# Mutating an antibody Fv against a Rhizobiaceae MerR-type HTH protein

An arginine projecting from a helix was the most distinctive residue of this site: the starting antibody met it with an aspartate, a phenylalanine and a leucine at once. The target was an HTH merR-type domain-containing protein from Rhizobiaceae, possibly just one domain of it. All structures and binding outcomes here were computed, and none was measured experimentally.

Target: MSLTTAFIAELIRAANETDKLSPYEISRLLDRSIDTIRDMRRQTGIAGSHRSRDVVIDLQVASARARGLSAAEIRDVLLDAADIIRTLKIVLDGKE

Starting Fv: VH: QITLKESGPTLVKPTQTLTLTCTFSGFELYSLLRLISWIRQPPGKALEWLASIDVYDDKFYNPSLKSRLTVTKDTSKNQVVLTMTNMDPVDTATYYCARRYRSTFDYWGQGTLVTVSS VL: DIQMTQSPSSLSTSVGDRVTITCRASQDISNHLAWYQQKPGKAPKLLIYDADKLQSGVASRFSGSGSGTDFTFTISSLQPEDVATYFCQQRYTESPTFGQGTKLEIK

Folding the sequences together gives this model.
């Protein structure tokens, strides 16, 4: 299992168990997601979306505000991160 | 089976540097939330967390001791190494390697007593 | 740092008795608290996580409760093998801290 595949699974699991994670663990997951997305964008050449709609900004805000977010808000942002990373991984692994 | 085992010197002189090695097996370090951690316990006193390291080589240190601590890993050998500089008799303790998972320490080594004396 | 204060520091009671130990955090830690058992000369063993969740393989006589700053650990019916020191640990921040411990003895 690759580190990226394991990390996608971890994000999905965390989204289903947000009440069992501390705020700092949520921030660590989101910060790693940001780094992973940036690295994968660099490797694929895929640019981010418009500045005001780039999901990375949403992840950065959520990471900084983790203590103040509801479980539902945290779940949604973790699932968003997992989906983007999965999509970028498909591109890296080749076209279907 | 999940195991962790501490190895290194049991006697260190004041001012010397302590180097301890944790060898672990029975689990994969692929999760961001799984960290190999060092914790010490002076005789008859509370546990004190020292350092942790994760799969991405991110390192976390007890702020009160950060200037004296270095943690590194060798993934190919399933080893994590702790270095603690300028040892003092107050640093006499049992040193544990433990797996941190979801912020609890669910598996521990047997510990190694390190005595700091002239 | 979040300080964890346990009460009592030691306790002596009889087999079959109900044992209660408390732990107070210096700030709100939600339910992010764990309890450990440490027998003499041994490493700690995780008993309770998330304040009230029993770790796999741990006897059902052990339980925990509480949230915020005040937490309670209970042994419903003390057994001879439960002689140990018990510690709480906060897992709310990246710098985990432990209570000073409660030494449990049998009369």
């Amino acid at each position: 299992m690759s580190l990226t595949t394991a990390f996608i699974a971890e994000l999905i699991r965390a989204a289903n168990e947000t009440d069992k994670l501390s705020p700092y663990e949520i921030s660590r997951l989101l910060d790693r997601s940001i780094d992973t997305i940036r690295d994968m964008r660099r490797q694929t050449g895929i640019a981010g979306s418009h500045r005001s709609r780039d999901v990375v900004i949403d992840l950065q805000v959520a990471s900084a505000r983790a203590r103040g977010l509801s479980a539902a808000e945290i779940r949604d942002v973790l699932l968003d991160a997992a989906d983007i990373i999965r999509t970028l991984k498909i591109v890296l692994d080749g076209k279907e | 089976q999940i195991t962790l085992k501490e190895s290194g010197p049991t006697l260190v002189k004041p001012t010397q540097t302590l180097t301890l090695t944790c060898t672990f097996s029975g689990f994969e370090l692929y999760s961001l939330l799984r960290l190999i951690s060092w914790i010490r316990q002076p005789p008859g006193k509370a546990l004190e967390w020292l350092a942790s390291i994760d799969v991405y080589d991110d390192k976390f240190y007890n702020p009160s001791l950060k200037s004296r601590l270095t943690v590194t890993k060798d993934t190919s050998k399933n080893q994590v190494v702790l270095t603690m500089t300028n040892m003092d008799p107050v640093d006499t303790a049992t040193y544990y390697c433990a797996r941190r998972y979801r912020s609890t320490f669910d598996y521990w080594g047997q510990g190694t007593l390190v005595t700091v004396s002239s | 740092d979040i300080q964890m204060t346990q009460s009592p520091s030691s306790l002596s009671t009889s087999v079959g008795d109900r044992v209660t130990i408390t732990c107070r955090a210096s700030q709100d830690i939600s339910n992010h608290l764990a309890w450990y058992q440490q027998k003499p000369g041994k490493a700690p063993k995780l008993l309770i996580y998330d304040a009230d969740k029993l770790q796999s393989g741990v006897a059902s006589r052990f339980s925990g409760s509480g949230s915020g700053t005040d937490f309670t650990f209970t042994i419903s019916s003390l057994q001879p093998e439960d002689v140990a020191t018990y510690f709480c640990q906060q897992r709310y921040t990246e710098s985990p801290t432990f209570g000073q411990g409660t030494k449990l003895e049998i009369k």

Antibody residues are labelled heavy or light and numbered sequentially along each chain. Residues with neither label belong to the target. Each candidate was compared with the baseline, the best design up to that point.

## Heavy S31L

Heavy S31L scored far below the starting design. Heavy Ser31, in CDR-H1, had hydrogen-bonded to Glu10, and with leucine there the Fv could not be placed reliably. Trading the hydroxyl for a bulkier group may have cost more than this particular background could absorb.

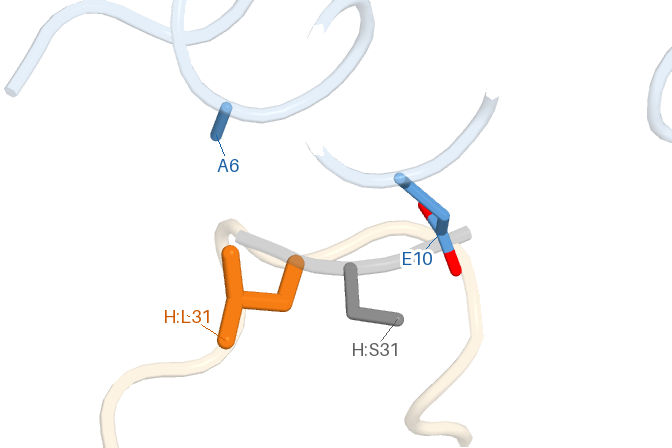
Heavy S31L overlaid on the baseline pose near Ala6 and Glu10, with the old side chain gray, the new one orange and target residues blue. Each close-up shows one of several predicted models, with close polar atoms joined by dashes; the text follows the consensus of the predictions, so the two can differ.

## Light H32F

With light H32F the modelled interaction got stronger, and this candidate became the baseline. In CDR-L1, light His32 had rested against Ser22, whereas phenylalanine lay against both Leu21 and Ser22. A less polar ring probably suited this target loop better.

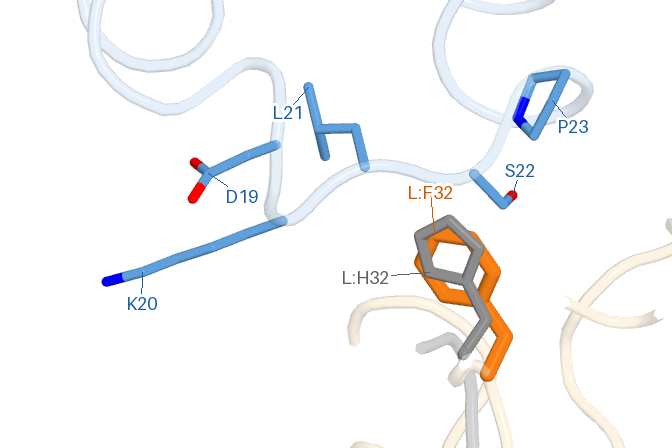
Light H32F beside the target stretch from Asp19 to Pro23.

## Heavy Y30I + S31L

Heavy Y30I + S31L gave a large predicted loss. Heavy Tyr30 had only grazed Met1, Leu3, Ala6 and Glu10, while heavy Ser31 had bonded to Glu10. No dependable complex emerged. The result resembled heavy S31L alone, so it said little about the isoleucine.

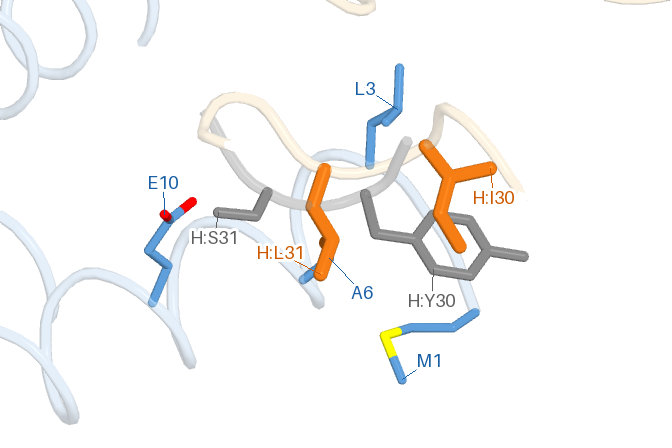
Heavy Y30I + S31L overlaid on the baseline pose near Met1, Leu3, Ala6 and Glu10.

## Heavy L33V

The calculation strongly disfavored heavy L33V. Heavy Leu33 had bonded to Glu10 through its backbone and leaned on Glu25, but the valine candidate had no clear binding mode. Valine is shorter and branches nearer the backbone, which could have spoiled both its reach and the shape of CDR-H1.

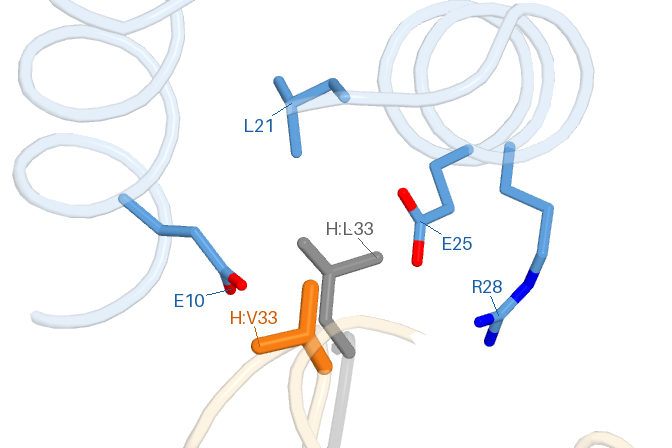
Heavy L33V overlaid on the baseline pose among Glu10, Leu21, Glu25 and Arg28.

## Heavy D54Q

Heavy D54Q fell far below the baseline. Heavy Asp54, in CDR-H2, had formed a salt bridge with Arg28, the site's central arginine. With the longer, neutral glutamine the docking became uncertain, suggesting that this charge pair helped position the Fv.

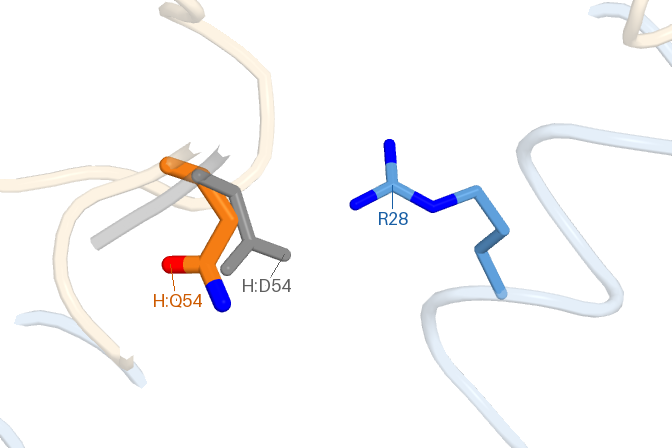
Heavy D54Q overlaid on the baseline pose beside Arg28.

## Heavy V55L + D58Q

A large predicted loss followed heavy V55L + D58Q. In CDR-H2, heavy Val55 had contacted Leu3 and heavy Asp58 had paired with Arg32. The candidate gave no trustworthy pose. Lost charge pairing, crowding near Leu3, or both could have been responsible.

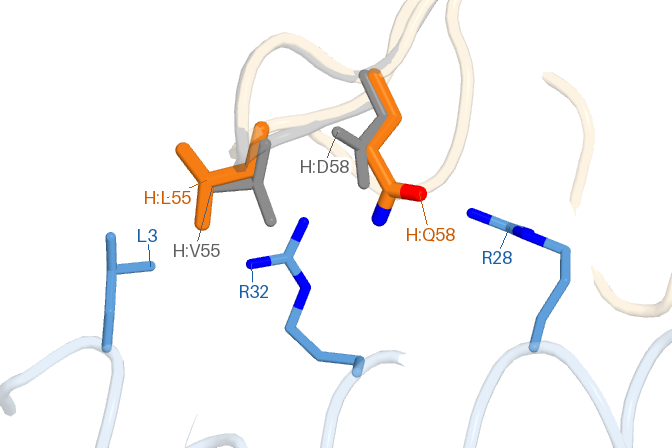
Heavy V55L + D58Q overlaid on the baseline pose with Leu3, Arg28 and Arg32.

## Light F32T + E94Q

Light F32T + E94Q was heavily disfavored by the calculation. Light Phe32 had covered Leu21 and Ser22, and light Glu94, in CDR-L3, had lain against Tyr24. The new complex was too uncertain to read. Threonine offers much less surface than a ring, but its effect could not be separated from that of the lost charge.

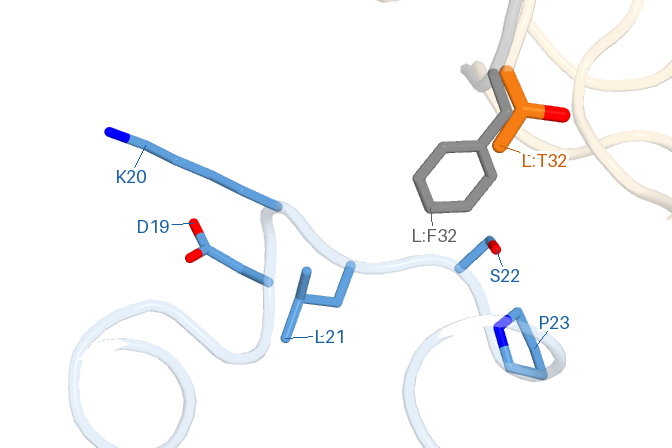
Light F32T overlaid on the baseline pose beside Asp19 through Pro23.

## Heavy S31L + S103G

Heavy S31L + S103G scored far below the baseline. It removed the hydroxyl that heavy Ser31 offered Glu10 and the one that heavy Ser103, in CDR-H3, offered Glu25, and no reliable arrangement was found. Glycine may also have loosened its loop, although heavy S31L had already produced such a loss alone.

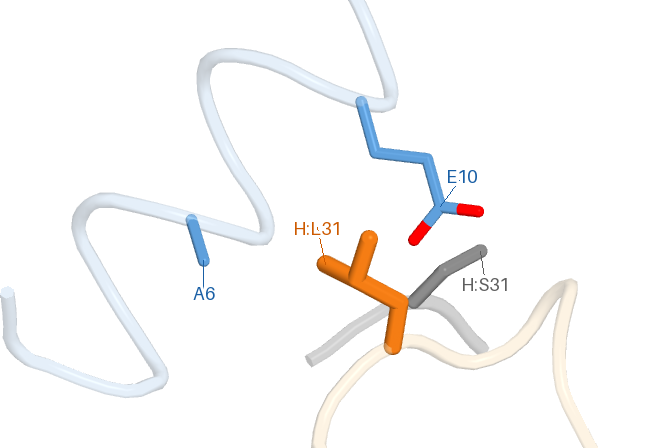
Heavy S31L overlaid on the baseline pose near Ala6 and Glu10.

## Heavy Y30I + Y101D

Heavy Y30I + Y101D brought a large predicted gain, and both mutations were carried forward. Heavy Ile30 settled against Ala6, where tyrosine had made only glancing contact. Heavy position 101, in CDR-H3, had no consistent target contact before or after.

A compact hydrophobic side chain may have fitted the helix better, and the aspartate may have acted through loop shape or overall charge. Neither mutation was tested alone, and the contacts did not explain the size of the gain.

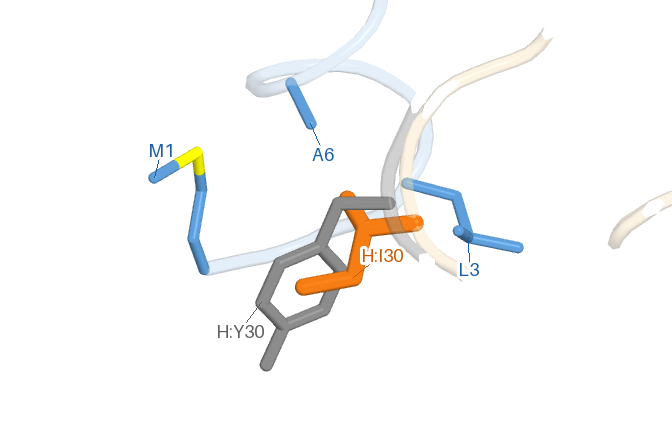
Heavy Y30I beside Met1, Leu3 and Ala6.

## Light E94L

The modelled interaction got weaker with light E94L. Leucine kept the contact with Tyr24 and reached Arg28. Elsewhere, heavy Ile30 picked up Leu3, and light Tyr92 gained a backbone hydrogen bond to Ser22 and contact with Tyr24. These additions did not account for a loss. Possibly a negative charge near Arg28 was worth more than extra packing.

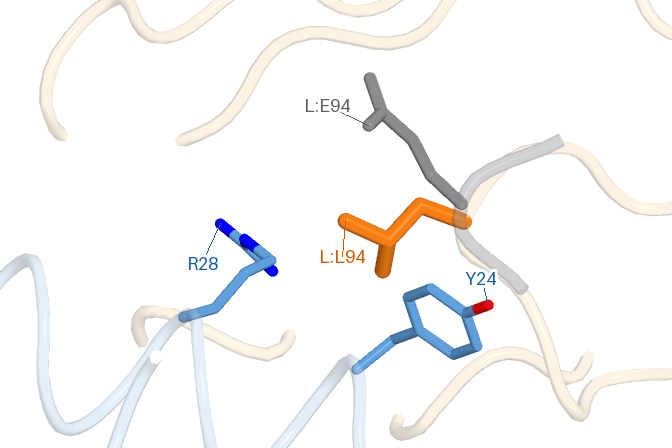
Light E94L beside Tyr24 and Arg28.

## Heavy S31L + light Y92I

Heavy S31L + light Y92I scored above the baseline and replaced it. Heavy Leu31 rested against Glu10 instead of hydrogen-bonding to it, and heavy Leu33 gained contact with Leu29. In CDR-L3, light Tyr92 had sat against Pro23, while isoleucine only brushed Ser22, Pro23 and Tyr24.

Every earlier candidate containing heavy S31L had scored badly. This one differed from the heavy Y30I + S31L candidate only by heavy Y101D and light Y92I, so one or both apparently made the leucine acceptable. Which of the two new mutations supplied the gain remained open.

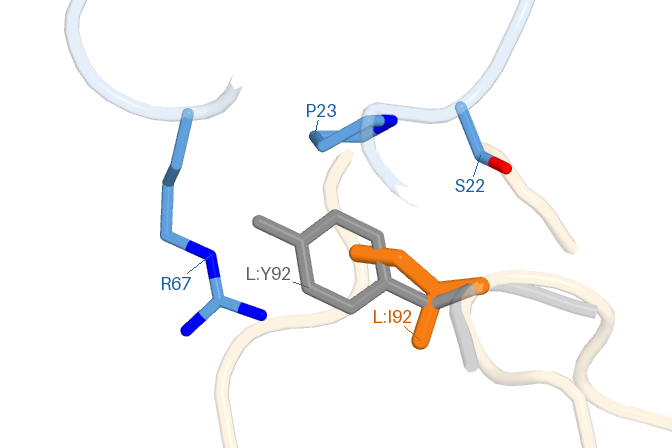
Light Y92I near Ser22, Pro23 and Arg67.

## Heavy L31A + light F32H

Heavy L31A + light F32H made the modelled interaction much weaker. Heavy Ala31 hardly reached Glu10, although light His32 still contacted Leu21 and Ser22. Hydrogen bonds from heavy Ser103 to Glu25 and from light Arg91 to the Lys20 backbone disappeared. The earlier preference for phenylalanine suggested that histidine contributed, but the alanine's share was unknown.

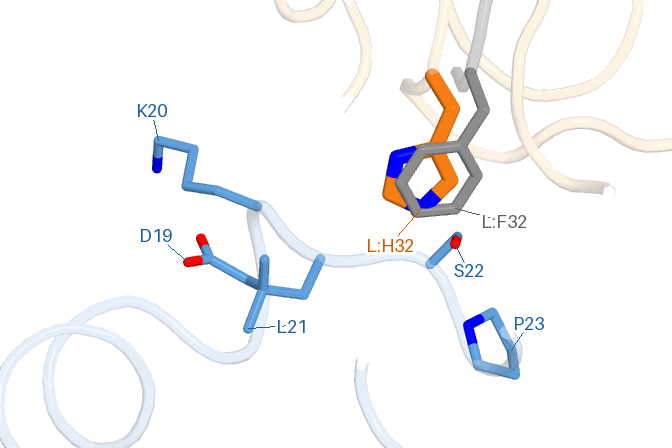
Light F32H beside Asp19 through Pro23.

## Heavy L33A

For heavy L33A the predicted loss was large. Alanine preserved the backbone hydrogen bond to Glu10 but gave up leucine's contacts with Glu25 and Leu29. Together with the valine result, this suggested that the side chain had to be long enough to reach that helix.

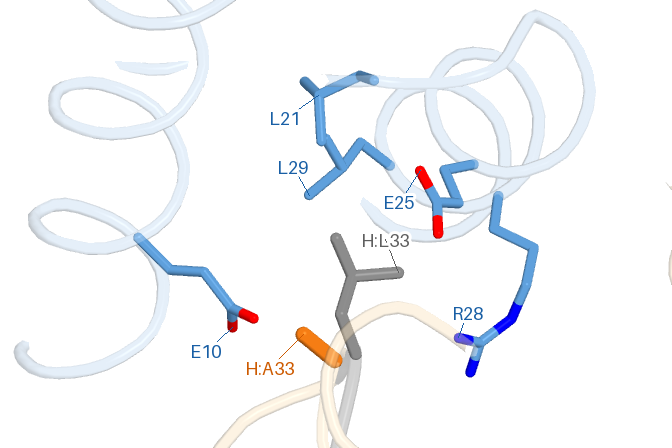
Heavy L33A among Glu10, Leu21, Glu25, Arg28 and Leu29.

## Light I92N

Light I92N scored about level with the baseline, so isoleucine stayed. Asparagine skimmed Ser22, Pro23 and Tyr24 much as isoleucine had, and also brushed Arg67. With contact this loose, polarity seemed to matter little.

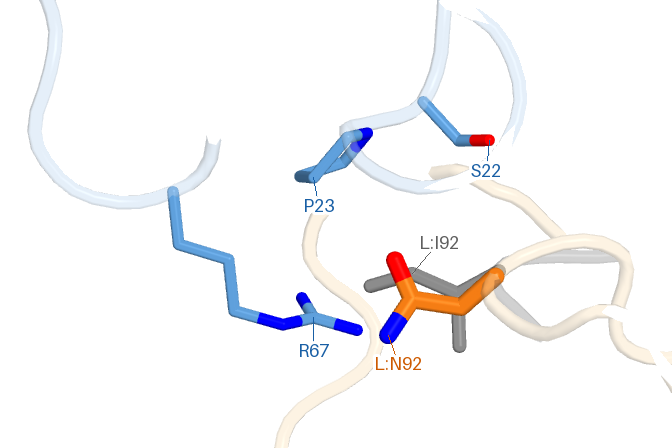
Light I92N near Ser22, Pro23 and Arg67.

## Heavy L33Y

The calculation disfavored heavy L33Y. Tyrosine retained the backbone bond to Glu10 but lay against that residue instead of Glu25 and Leu29. Heavy Leu35 gained contact with Arg28, while heavy Ser103 lost its backbone bond to Glu25. The ring seemingly supplied bulk in a shape that fitted less well than leucine.

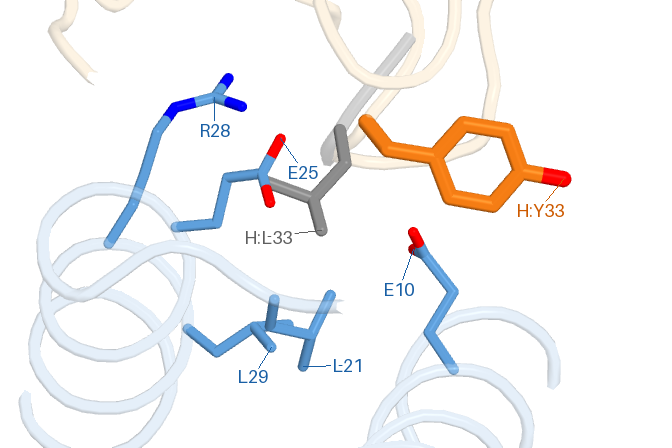
Heavy L33Y among Glu10, Leu21, Glu25, Arg28 and Leu29.

## Heavy S103Q

Heavy S103Q came in below the baseline. The backbone hydrogen bond to Glu25 survived, but serine's side-chain bond gave way to simple packing. Glutamine can donate hydrogen bonds too, so its extra length probably put the donor out of position.

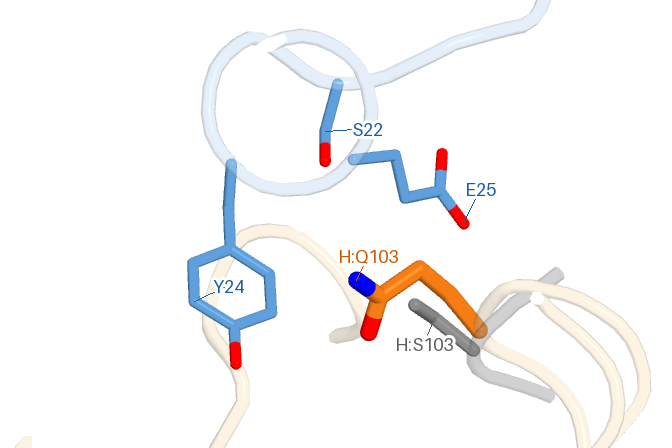
Heavy S103Q beside Ser22, Tyr24 and Glu25.

## Heavy L32K + light E94V

Heavy L32K + light E94V produced a large predicted loss. Heavy Leu32 had nestled among Phe7, Arg28, Leu29 and Arg32, with backbone bonds to Glu10 and Arg28, and light Glu94 had contacted Tyr24. The candidate could not be docked convincingly. Lysine would plausibly be unwelcome in a hydrophobic patch flanked by arginines, though removing the light-chain glutamate may also have hurt.

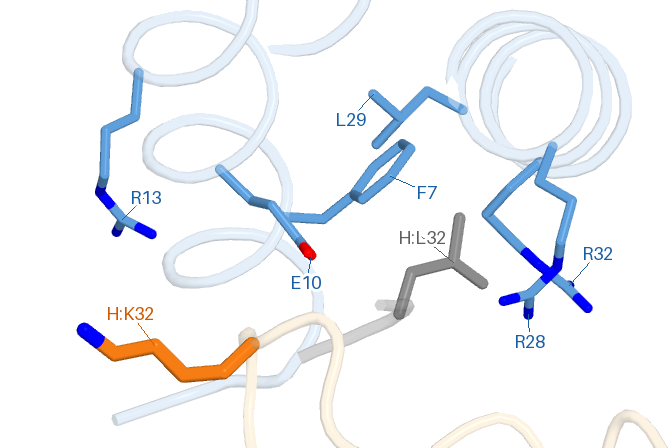
Heavy L32K overlaid on the baseline pose among Phe7, Glu10, Arg13, Arg28, Leu29 and Arg32.

## The best-scoring design

The best candidate carried heavy Y30I + S31L + Y101D and light H32F + Y92I. It scored far above the start, and its interface was predicted with confidence.

Final Fv: VH: QITLKESGPTLVKPTQTLTLTCTFSGFELILLLRLISWIRQPPGKALEWLASIDVYDDKFYNPSLKSRLTVTKDTSKNQVVLTMTNMDPVDTATYYCARRDRSTFDYWGQGTLVTVSS VL: DIQMTQSPSSLSTSVGDRVTITCRASQDISNFLAWYQQKPGKAPKLLIYDADKLQSGVASRFSGSGSGTDFTFTISSLQPEDVATYFCQQRITESPTFGQGTKLEIK

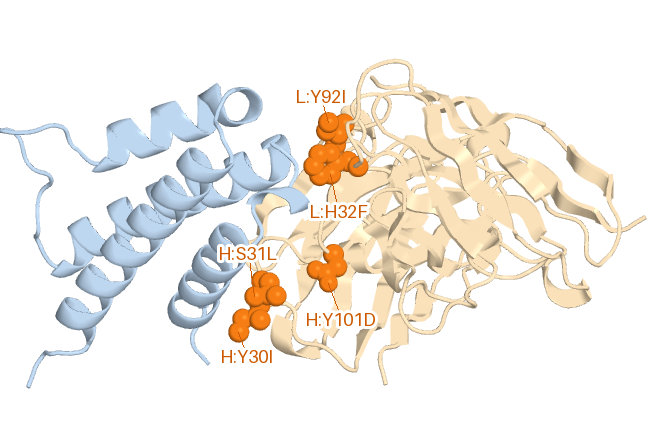
The final complex, with the target pale blue, the binder pale orange and side chains that differ from the start as orange spheres.

## What this target wants from a binder

The predictions favored a hydrophobic CDR-H1 laid across the target helices: heavy Ile30 on Leu3 and Ala6, heavy Leu32 among Phe7, Arg28 and Leu29, and heavy Leu33 on Glu25 and Leu29. The evidence was cleanest at heavy 33, where leucine outscored alanine, valine and tyrosine. Leucine at heavy 31 was favored only in a background containing heavy Asp101 and a replaced light Tyr92.

Around that core, they favored acidic heavy Asp54 facing Arg28, the short hydroxyl of heavy Ser103 at Glu25, and the nonpolar ring of light Phe32 over Leu21 and Ser22. Glutamate beat leucine at light 94, while light 92 accepted isoleucine or asparagine. Salt bridges from heavy Asp58 to Arg32, heavy Arg102 to Glu17 and light Arg91 to Glu25 persisted, though none was tested in isolation.

The calculations argued against neutralizing the acids near the target's arginines, resizing heavy Leu33, lengthening heavy Ser103 and, less certainly, putting a positive charge at heavy 32. Extra contacts alone did not guarantee a predicted gain.